The starting design was a nanobody (VHH) modelled against a radical SAM protein from Clostridiaceae. It sat across a patch of target loops and neighbouring strands, using its three CDR loops and part of its framework. All structures and outcomes here were computed, and none was tested by experiment.

Target sequence: MPCGINNLLIGGYNDSREEIERLCSWIAEIDKNIPLHLSRYYPTYKFNAPATAVESIIRAREIAKKYLNYVYIGNVSNIDNSTYCPRCNNILVERKGYATRVLVDSNKCPDCGETIKIII

Starting nanobody: QVKLEESGGGSVQAGGSLRLSCAASGHIPRIINWGWFRQVPGKEREGVARIRSDDGRTWYADSVRDRFTISQDNAKNTVYLQMNSLKLEDTAIYYCTLQFYEDSSGYSVSKVWGQGTQVTVSS

Modelled complex:
Amino acid sequence: MPCGINNLLIGGYNDSREEIERLCSWIAEIDKNIPLHLSRYYPTYKFNAPATAVESIIRAREIAKKYLNYVYIGNVSNIDNSTYCPRCNNILVERKGYATRVLVDSNKCPDCGETIKIII
Amino acid sequence: QVKLEESGGGSVQAGGSLRLSCAASGHIPRIINWGWFRQVPGKEREGVARIRSDDGRTWYADSVRDRFTISQDNAKNTVYLQMNSLKLEDTAIYYCTLQFYEDSSGYSVSKVWGQGTQVTVSS
């Protein structure tokens, strides 16, 4: 997975649209190509908030993609975490479970020529 | 050799609809995705829509979202683009593209493009 910022989403705590947009706007002012990881919270012995709804995390990713070029979801099984071209949405790296398949052989999208600014 | 052929282009008045088709022929072991691109002569080719073969997830450029619909028919090795509420700025040559695995190993990937079909929108 690309190195970047990790944000643990806890339902009712930091997962509002306004909170996500504020975080993503701040990151985007630095660099839109910084990878953002949105991680699902699960209850632990010491911290007993409900697990974050998967739909809420998916919504957060869609909000974040309006600001940032590379957004991933952590701690959710069976989620699509492939890397897509930010300009034309061509799949660049397929990620299924633990398997990773790099579908490009350069730092440019083969469909549109967009420079891929992350390490893949 | 895998070949793509677009059809369904033509002239239509603004506000009208067209449906593009793109059929693949040849040996295609496993499709990864289909895409539609468009190009106005003298400008860069731009992405319009994509569909993932395995789960049917779609993507659309903002300029066509809610007006265009991409769909696939895996039994016919065919992708479609339904274009509704057409605008003057949709006038372009439309190309389909197909990305697929070349063999059963799943590690060798190939991409092909069609020759294009003209869409002309008039007022």

Residues are numbered sequentially along each chain, not by an antibody scheme. In CDR2, the binder's R50 and W59 lay against the target's C88 and N89, while R52 and R57 formed salt bridges with target D80. In CDR3, Y101 hydrogen-bonded to target E94 and R101, and K111 paired with target D111. Framework E44 paired with target R87. Some like charges were also close, including binder D54 and target E94.

Every substitution below is in the binder. Each candidate was built on, and compared with, the best design so far, called the current lead.

## Candidate 1: CDR2 and CDR3

R52I + Y101V reduced predicted binding. R52 had formed a salt bridge with target D80 and a hydrogen bond to target Y84, while Y101 had bonded to target E94 and R101. Isoleucine and valine side chains can make neither kind of interaction, a plausible reason why the candidate could not be placed reliably. The starting design remained the lead.

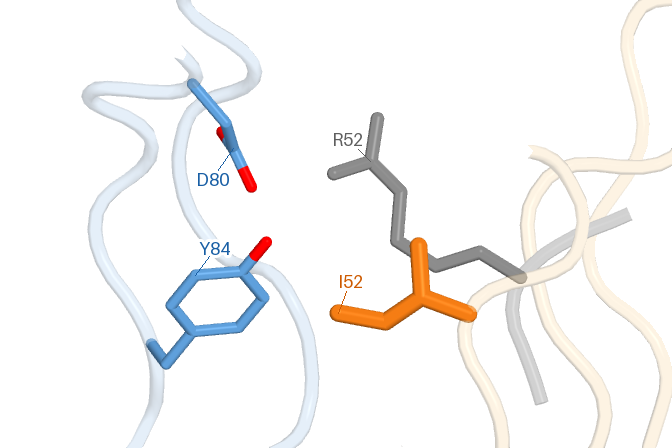
R52I beside target D80 and Y84, with the old side chain in gray, the new one in orange and target residues in blue. These views use one predicted model apiece and draw its polar contacts as dashes; the discussion ignores those that don't recur across predictions.

## Candidate 2: CDR1 and CDR2

P29T + D54S ranked lower and was dropped. P29 had no consistent contact, and D54 sat near the like-charged target E94. Removing that charge might have seemed useful, yet no dependable pose emerged. The earlier contacts did not explain this result.

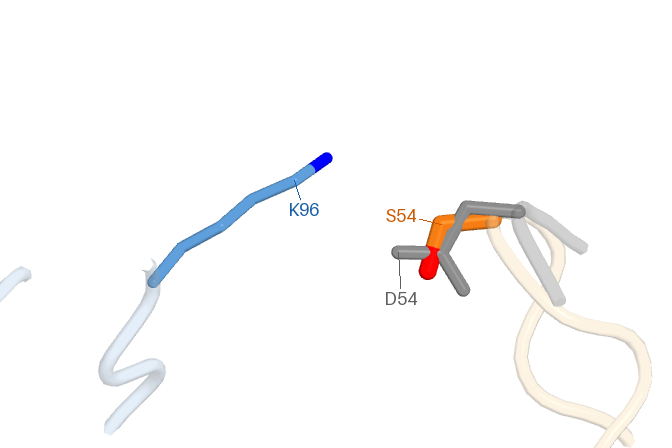
D54S shown with target K96.

## Candidate 3: CDR1 and CDR2

I32E + R50A was expected to hurt binding, so the lead stood. I32 had only grazed target I91, but R50 had hydrogen-bonded to the backbone of target C88, rested on N89 and N90, and paired with D111. Alanine has neither the reach nor the charge for this. Its effect could not be separated from that of the new glutamate, and the binding position became uncertain.

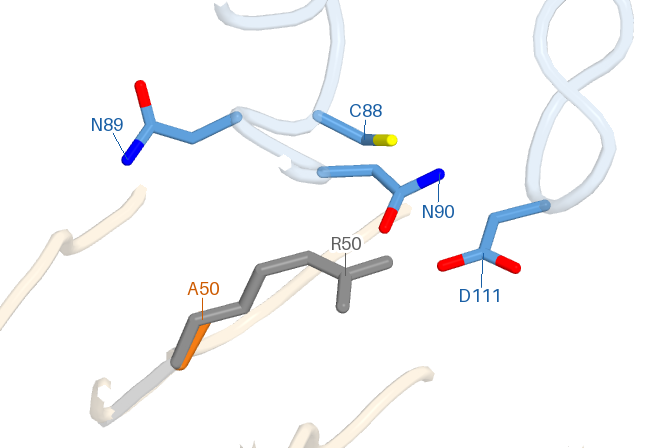
R50A laid onto the earlier design's pose, with target C88, N89, N90 and D111.

## Candidate 4: CDR1 and CDR2

With I32L + R52K, predicted binding improved, and this candidate became the current lead. L32 brushed target E94 and L103 instead of I91. K52 kept a positive charge but only skimmed target D80 and Y84, giving up arginine's bonds.

The new hydrogen bonds lay elsewhere, from binder R45 to the backbone of target P110 and from binder K111 to target N90. A small resettling of the interface may therefore have mattered more than either side chain's own contacts.

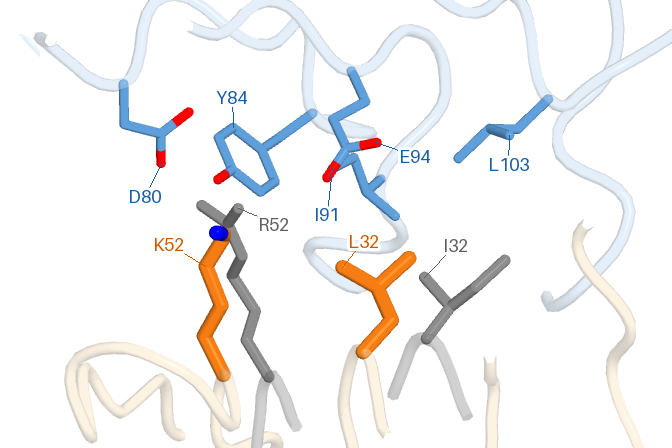
R52K and I32L among target D80, Y84, I91, E94 and L103.

## Candidate 5: CDR3

S105R + Y107H ranked higher, and both substitutions were carried forward. Position 105 had no lasting contact before or after, and H107 just grazed target R101, as the tyrosine had. Binder R45 even lost its bond to the backbone of target P110. Nothing in these contacts accounted for the gain.

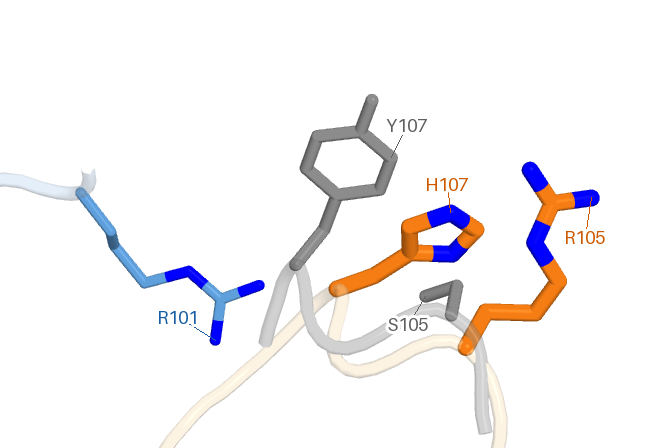
Y107H and S105R shown with target R101.

## Candidate 6: CDR2 and CDR3

K52L + Y101Q sharply reduced predicted binding and was discarded. K52 had only lightly touched the target, whereas Y101 had both packed against and hydrogen-bonded to target E94. Glutamine can form hydrogen bonds but lacks tyrosine's broad ring, and leucine removed a positive charge near acidic target residues. Either could explain the lack of a reliable pose. As in candidate 1, the two positions changed together.

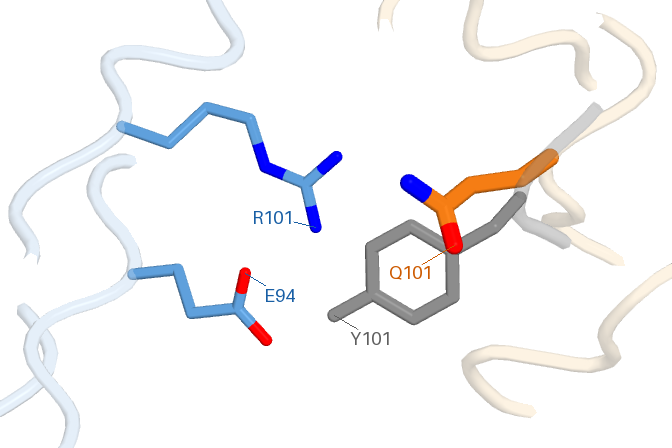
Y101Q beside target E94 and R101.

## Candidate 7: CDR1 and CDR3

N33F + V109T ranked far lower, leaving the lead in place. N33 had been in slight contact with target I91, and V109 had rested on target R101 and L103. The model could not dock this candidate with confidence. Phenylalanine's rigid ring may have crowded the interface, or threonine's hydroxyl may have suited the leucine surface poorly.

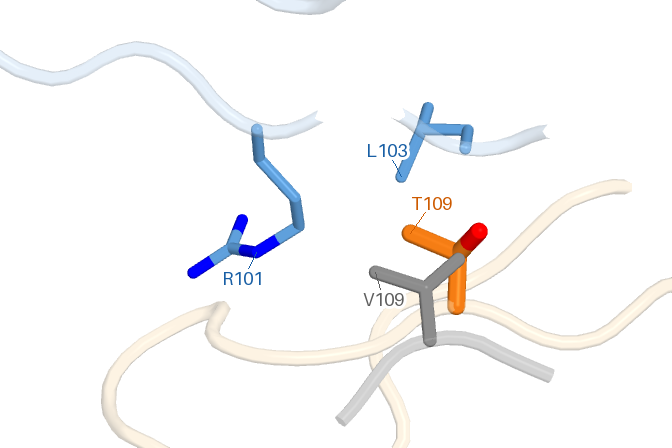
V109T next to target R101 and L103.

## Candidate 8: all three CDRs

N33T + D55N + Q99K was expected to help binding and became the current lead. T33 packed on target I91, which asparagine had hardly reached. N55 hydrogen-bonded to target D80, where aspartate had made no stable contact. K99 replaced glutamine's glancing contacts with a hydrogen bond to target N90 and a salt bridge to D111.

Each change made chemical sense: a methyl group for a hydrophobic neighbour, a neutral donor for a carboxylate, and a positive charge for a negative one. None could be credited alone.

Elsewhere, binder R30 paired with target E94, and L32 settled against I91 and E94. These gains came with losses: binder R45's bond to the backbone of target D111, V109's packing on target R101, and K111's bond to target N90.

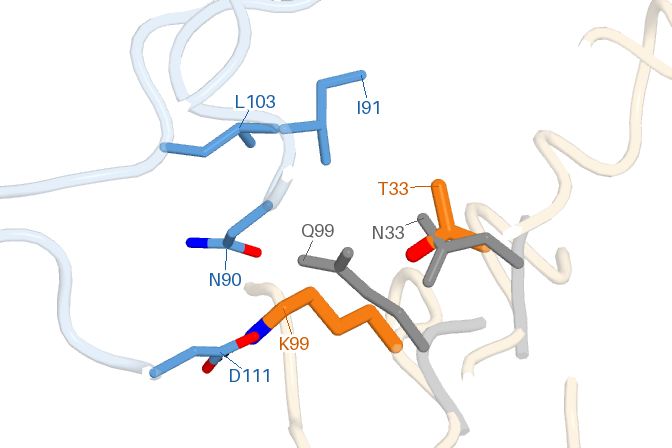
Q99K and N33T with target N90, I91, L103 and D111.

## Candidate 9: all three CDRs

P29Y + K52R + R105T left predicted binding essentially unchanged and was not adopted. In the lead, K52 now lay against target I91 and E94 and formed a salt bridge with the latter. Arginine kept that bridge and the I91 contact, adding a bridge to target D80 and hydrogen bonds to S82 and Y84. Y29, like proline, found no steady partner, while T105 came just within reach of target R101. A richer set of contacts did not bring a higher rank.

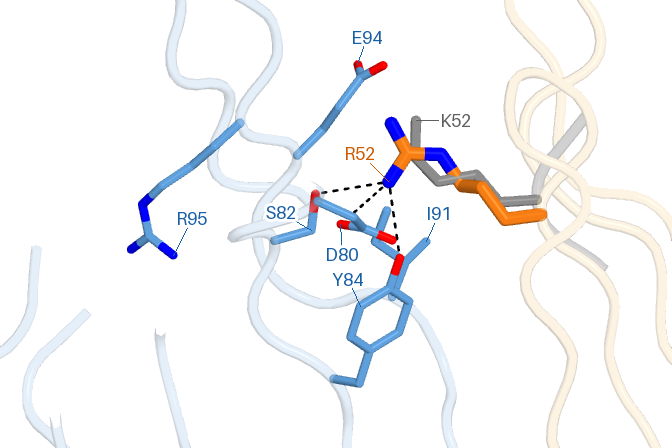
K52R among target D80, S82, Y84, I91, E94 and R95.

## Candidate 10: CDR2 and CDR3

Predicted binding fell steeply with R50G + G106S, which was set aside without a trustworthy pose. Glycine removed the side chain that had spanned target C88, N89, N90 and D111. G106 had bonded to target R101 through its backbone, which serine could in principle also do. Together with candidate 3, this suggested that R50 was an anchor, although it was never changed alone.

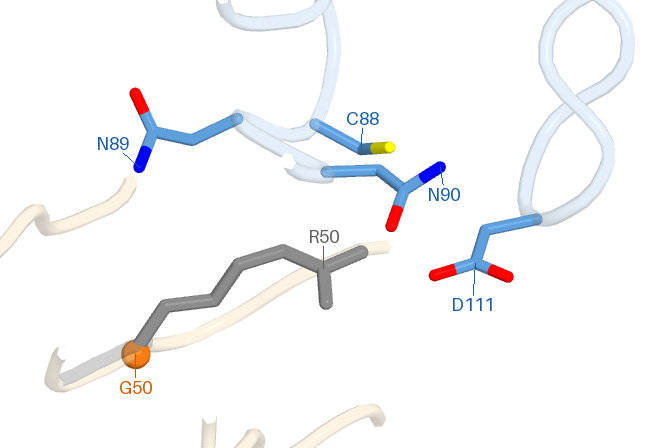
R50G laid onto the earlier design's pose, with target C88, N89, N90 and D111.

## Candidate 11: CDR2 and CDR3

D54E + V109E ranked lower and was not kept. The lead's D54 formed a salt bridge with target K96 despite being near E94. Glutamate preserved both relationships and added packing on K96. E109 still lay on target L103, but now put a charge against a hydrophobic side chain. Meanwhile, binder K52 left target I91 and E94 for D80 and S82. Either that shift or the poorly matched charge may have been costly.

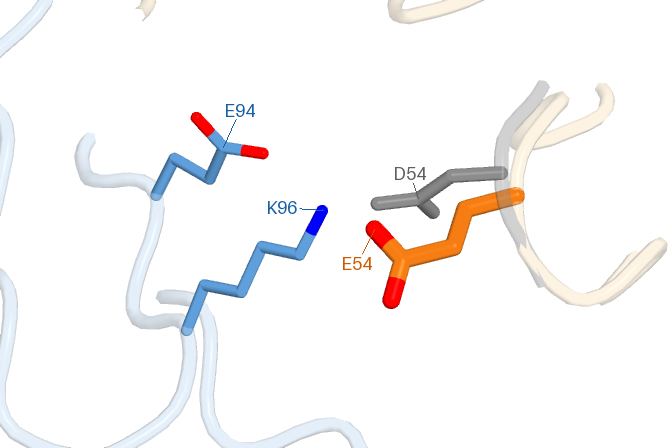
D54E near target E94 and K96.

## Candidate 12: CDR2

R57H + W59I greatly reduced predicted binding, and the lead was retained. R57 had held target D80 through a salt bridge and a bond to its backbone, although it lay near the positive R61 and K65. The shorter, mostly neutral histidine merely packed on target D80 and Y84. I59 touched target Y84 and N89 but lost tryptophan's contact with C88.

Binder R50 also stopped packing on C88, and both R50 and K99 lost their bridges to target D111. New contacts, including R50's bond to the backbone of target N89, did not compensate. The original pair may have helped position the surrounding interface.

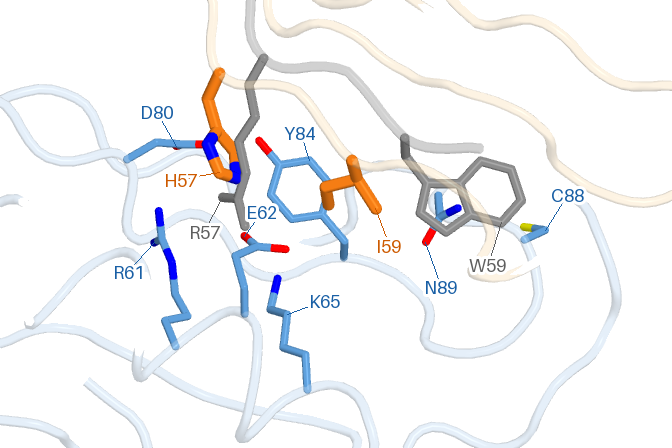
R57H and W59I with target R61, E62, K65, D80, Y84, C88 and N89.

## Candidate 13: CDR2 and CDR3

D54E + N55Q + K111I was expected to hurt binding badly and went no further. The original residues had engaged target K96, D80 and D111, respectively. Lengthening the first two may have disturbed their fit, and isoleucine could not replace lysine's salt bridge. With no convincing pose, these possibilities stayed unresolved.

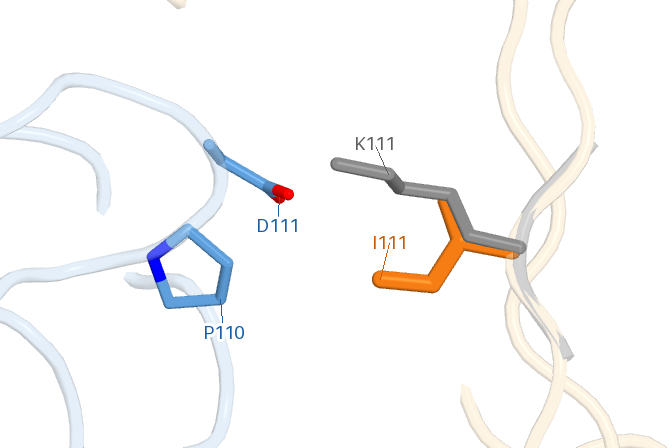
K111I laid onto the earlier design's pose, with target P110 and D111.

## Candidate 14: CDR2 and CDR3

D54Y + G106M ranked below the current lead and was dropped. Tyrosine packed on target K96 and removed the like-charge pairing with E94, but gave up the salt bridge. M106 kept the backbone bond to target R101 and added packing there. As in candidate 11, binder K52 moved from target I91 and E94 to D80 and S82, hinting that position 54 influenced its neighbour's placement.

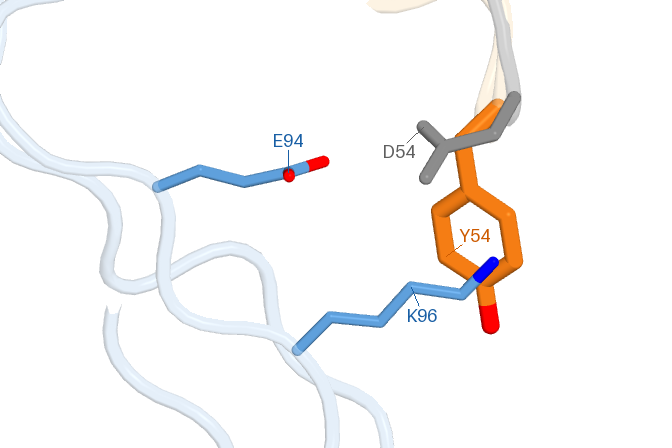
D54Y near target E94 and K96.

## Candidate 15: CDR2 and CDR3

For D54N + S108R, predicted binding was much reduced, so the lead stood. Asparagine resembles aspartate in shape but cannot form its salt bridge with target K96. S108 had no regular contact, and arginine added bulk and charge to a loop facing target R101. The pose was too uncertain to show which change mattered.

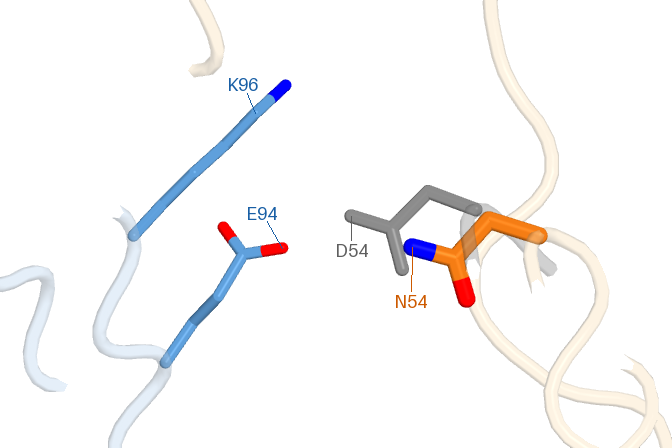
D54N shown with target E94 and K96.

## Candidate 16: CDR1 and CDR3

T33M + G106Q ranked about level with the current lead and did not replace it. Methionine kept threonine's contact with target I91 and also reached Y84 and N90. Q106 preserved the backbone bond to target R101, so glycine appeared not to be essential there. Binder K52 traded packing on target E94 for Y84, and K99 gained packing on target N90, with no clear net benefit.

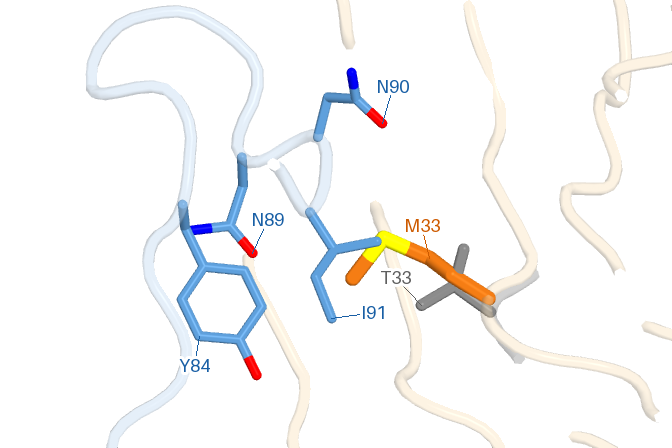
T33M among target Y84, N89, N90 and I91.

## The resulting design

The best design was candidate 8, carrying I32L + N33T + R52K + D55N + Q99K + S105R + Y107H. It ranked far higher than the start, though its predicted interface was only moderately confident.

Final nanobody: QVKLEESGGGSVQAGGSLRLSCAASGHIPRILTWGWFRQVPGKEREGVARIKSDNGRTWYADSVRDRFTISQDNAKNTVYLQMNSLKLEDTAIYYCTLKFYEDSRGHSVSKVWGQGTQVTVSS

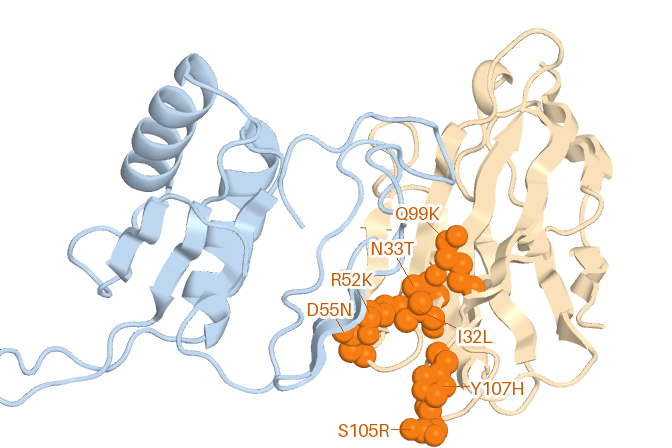
The whole final complex, with the target in pale blue, the binder in pale orange and side chains that differ from the start as orange spheres.

## What this target wants

The predictions favored long, positive binder side chains facing the target's acidic residues: R50, K99 and K111 at D111, R57 at D80, and R30 and either lysine or arginine at position 52 near E94. The neutral donor N55 also suited target D80, while binder D54 and E44 met target K96 and R87.

For packing, they favored binder W59 beside R50 on the target's C88 and N89, L32 and either threonine or methionine at position 33 against target I91, and V109 on target L103. Binder Y101 supplied both a ring and a hydrogen bond at target E94, and position 106 bonded to target R101 through its backbone.

They disfavored candidates that truncated binder R50, replaced Y101 or the R57 and W59 pair, made positions 52 or 111 hydrophobic, put phenylalanine at 33, or made 109 polar. Every candidate that changed D54 also ranked lower, even with its charge preserved. Because substitutions always came in groups, these are inferred preferences rather than isolated effects.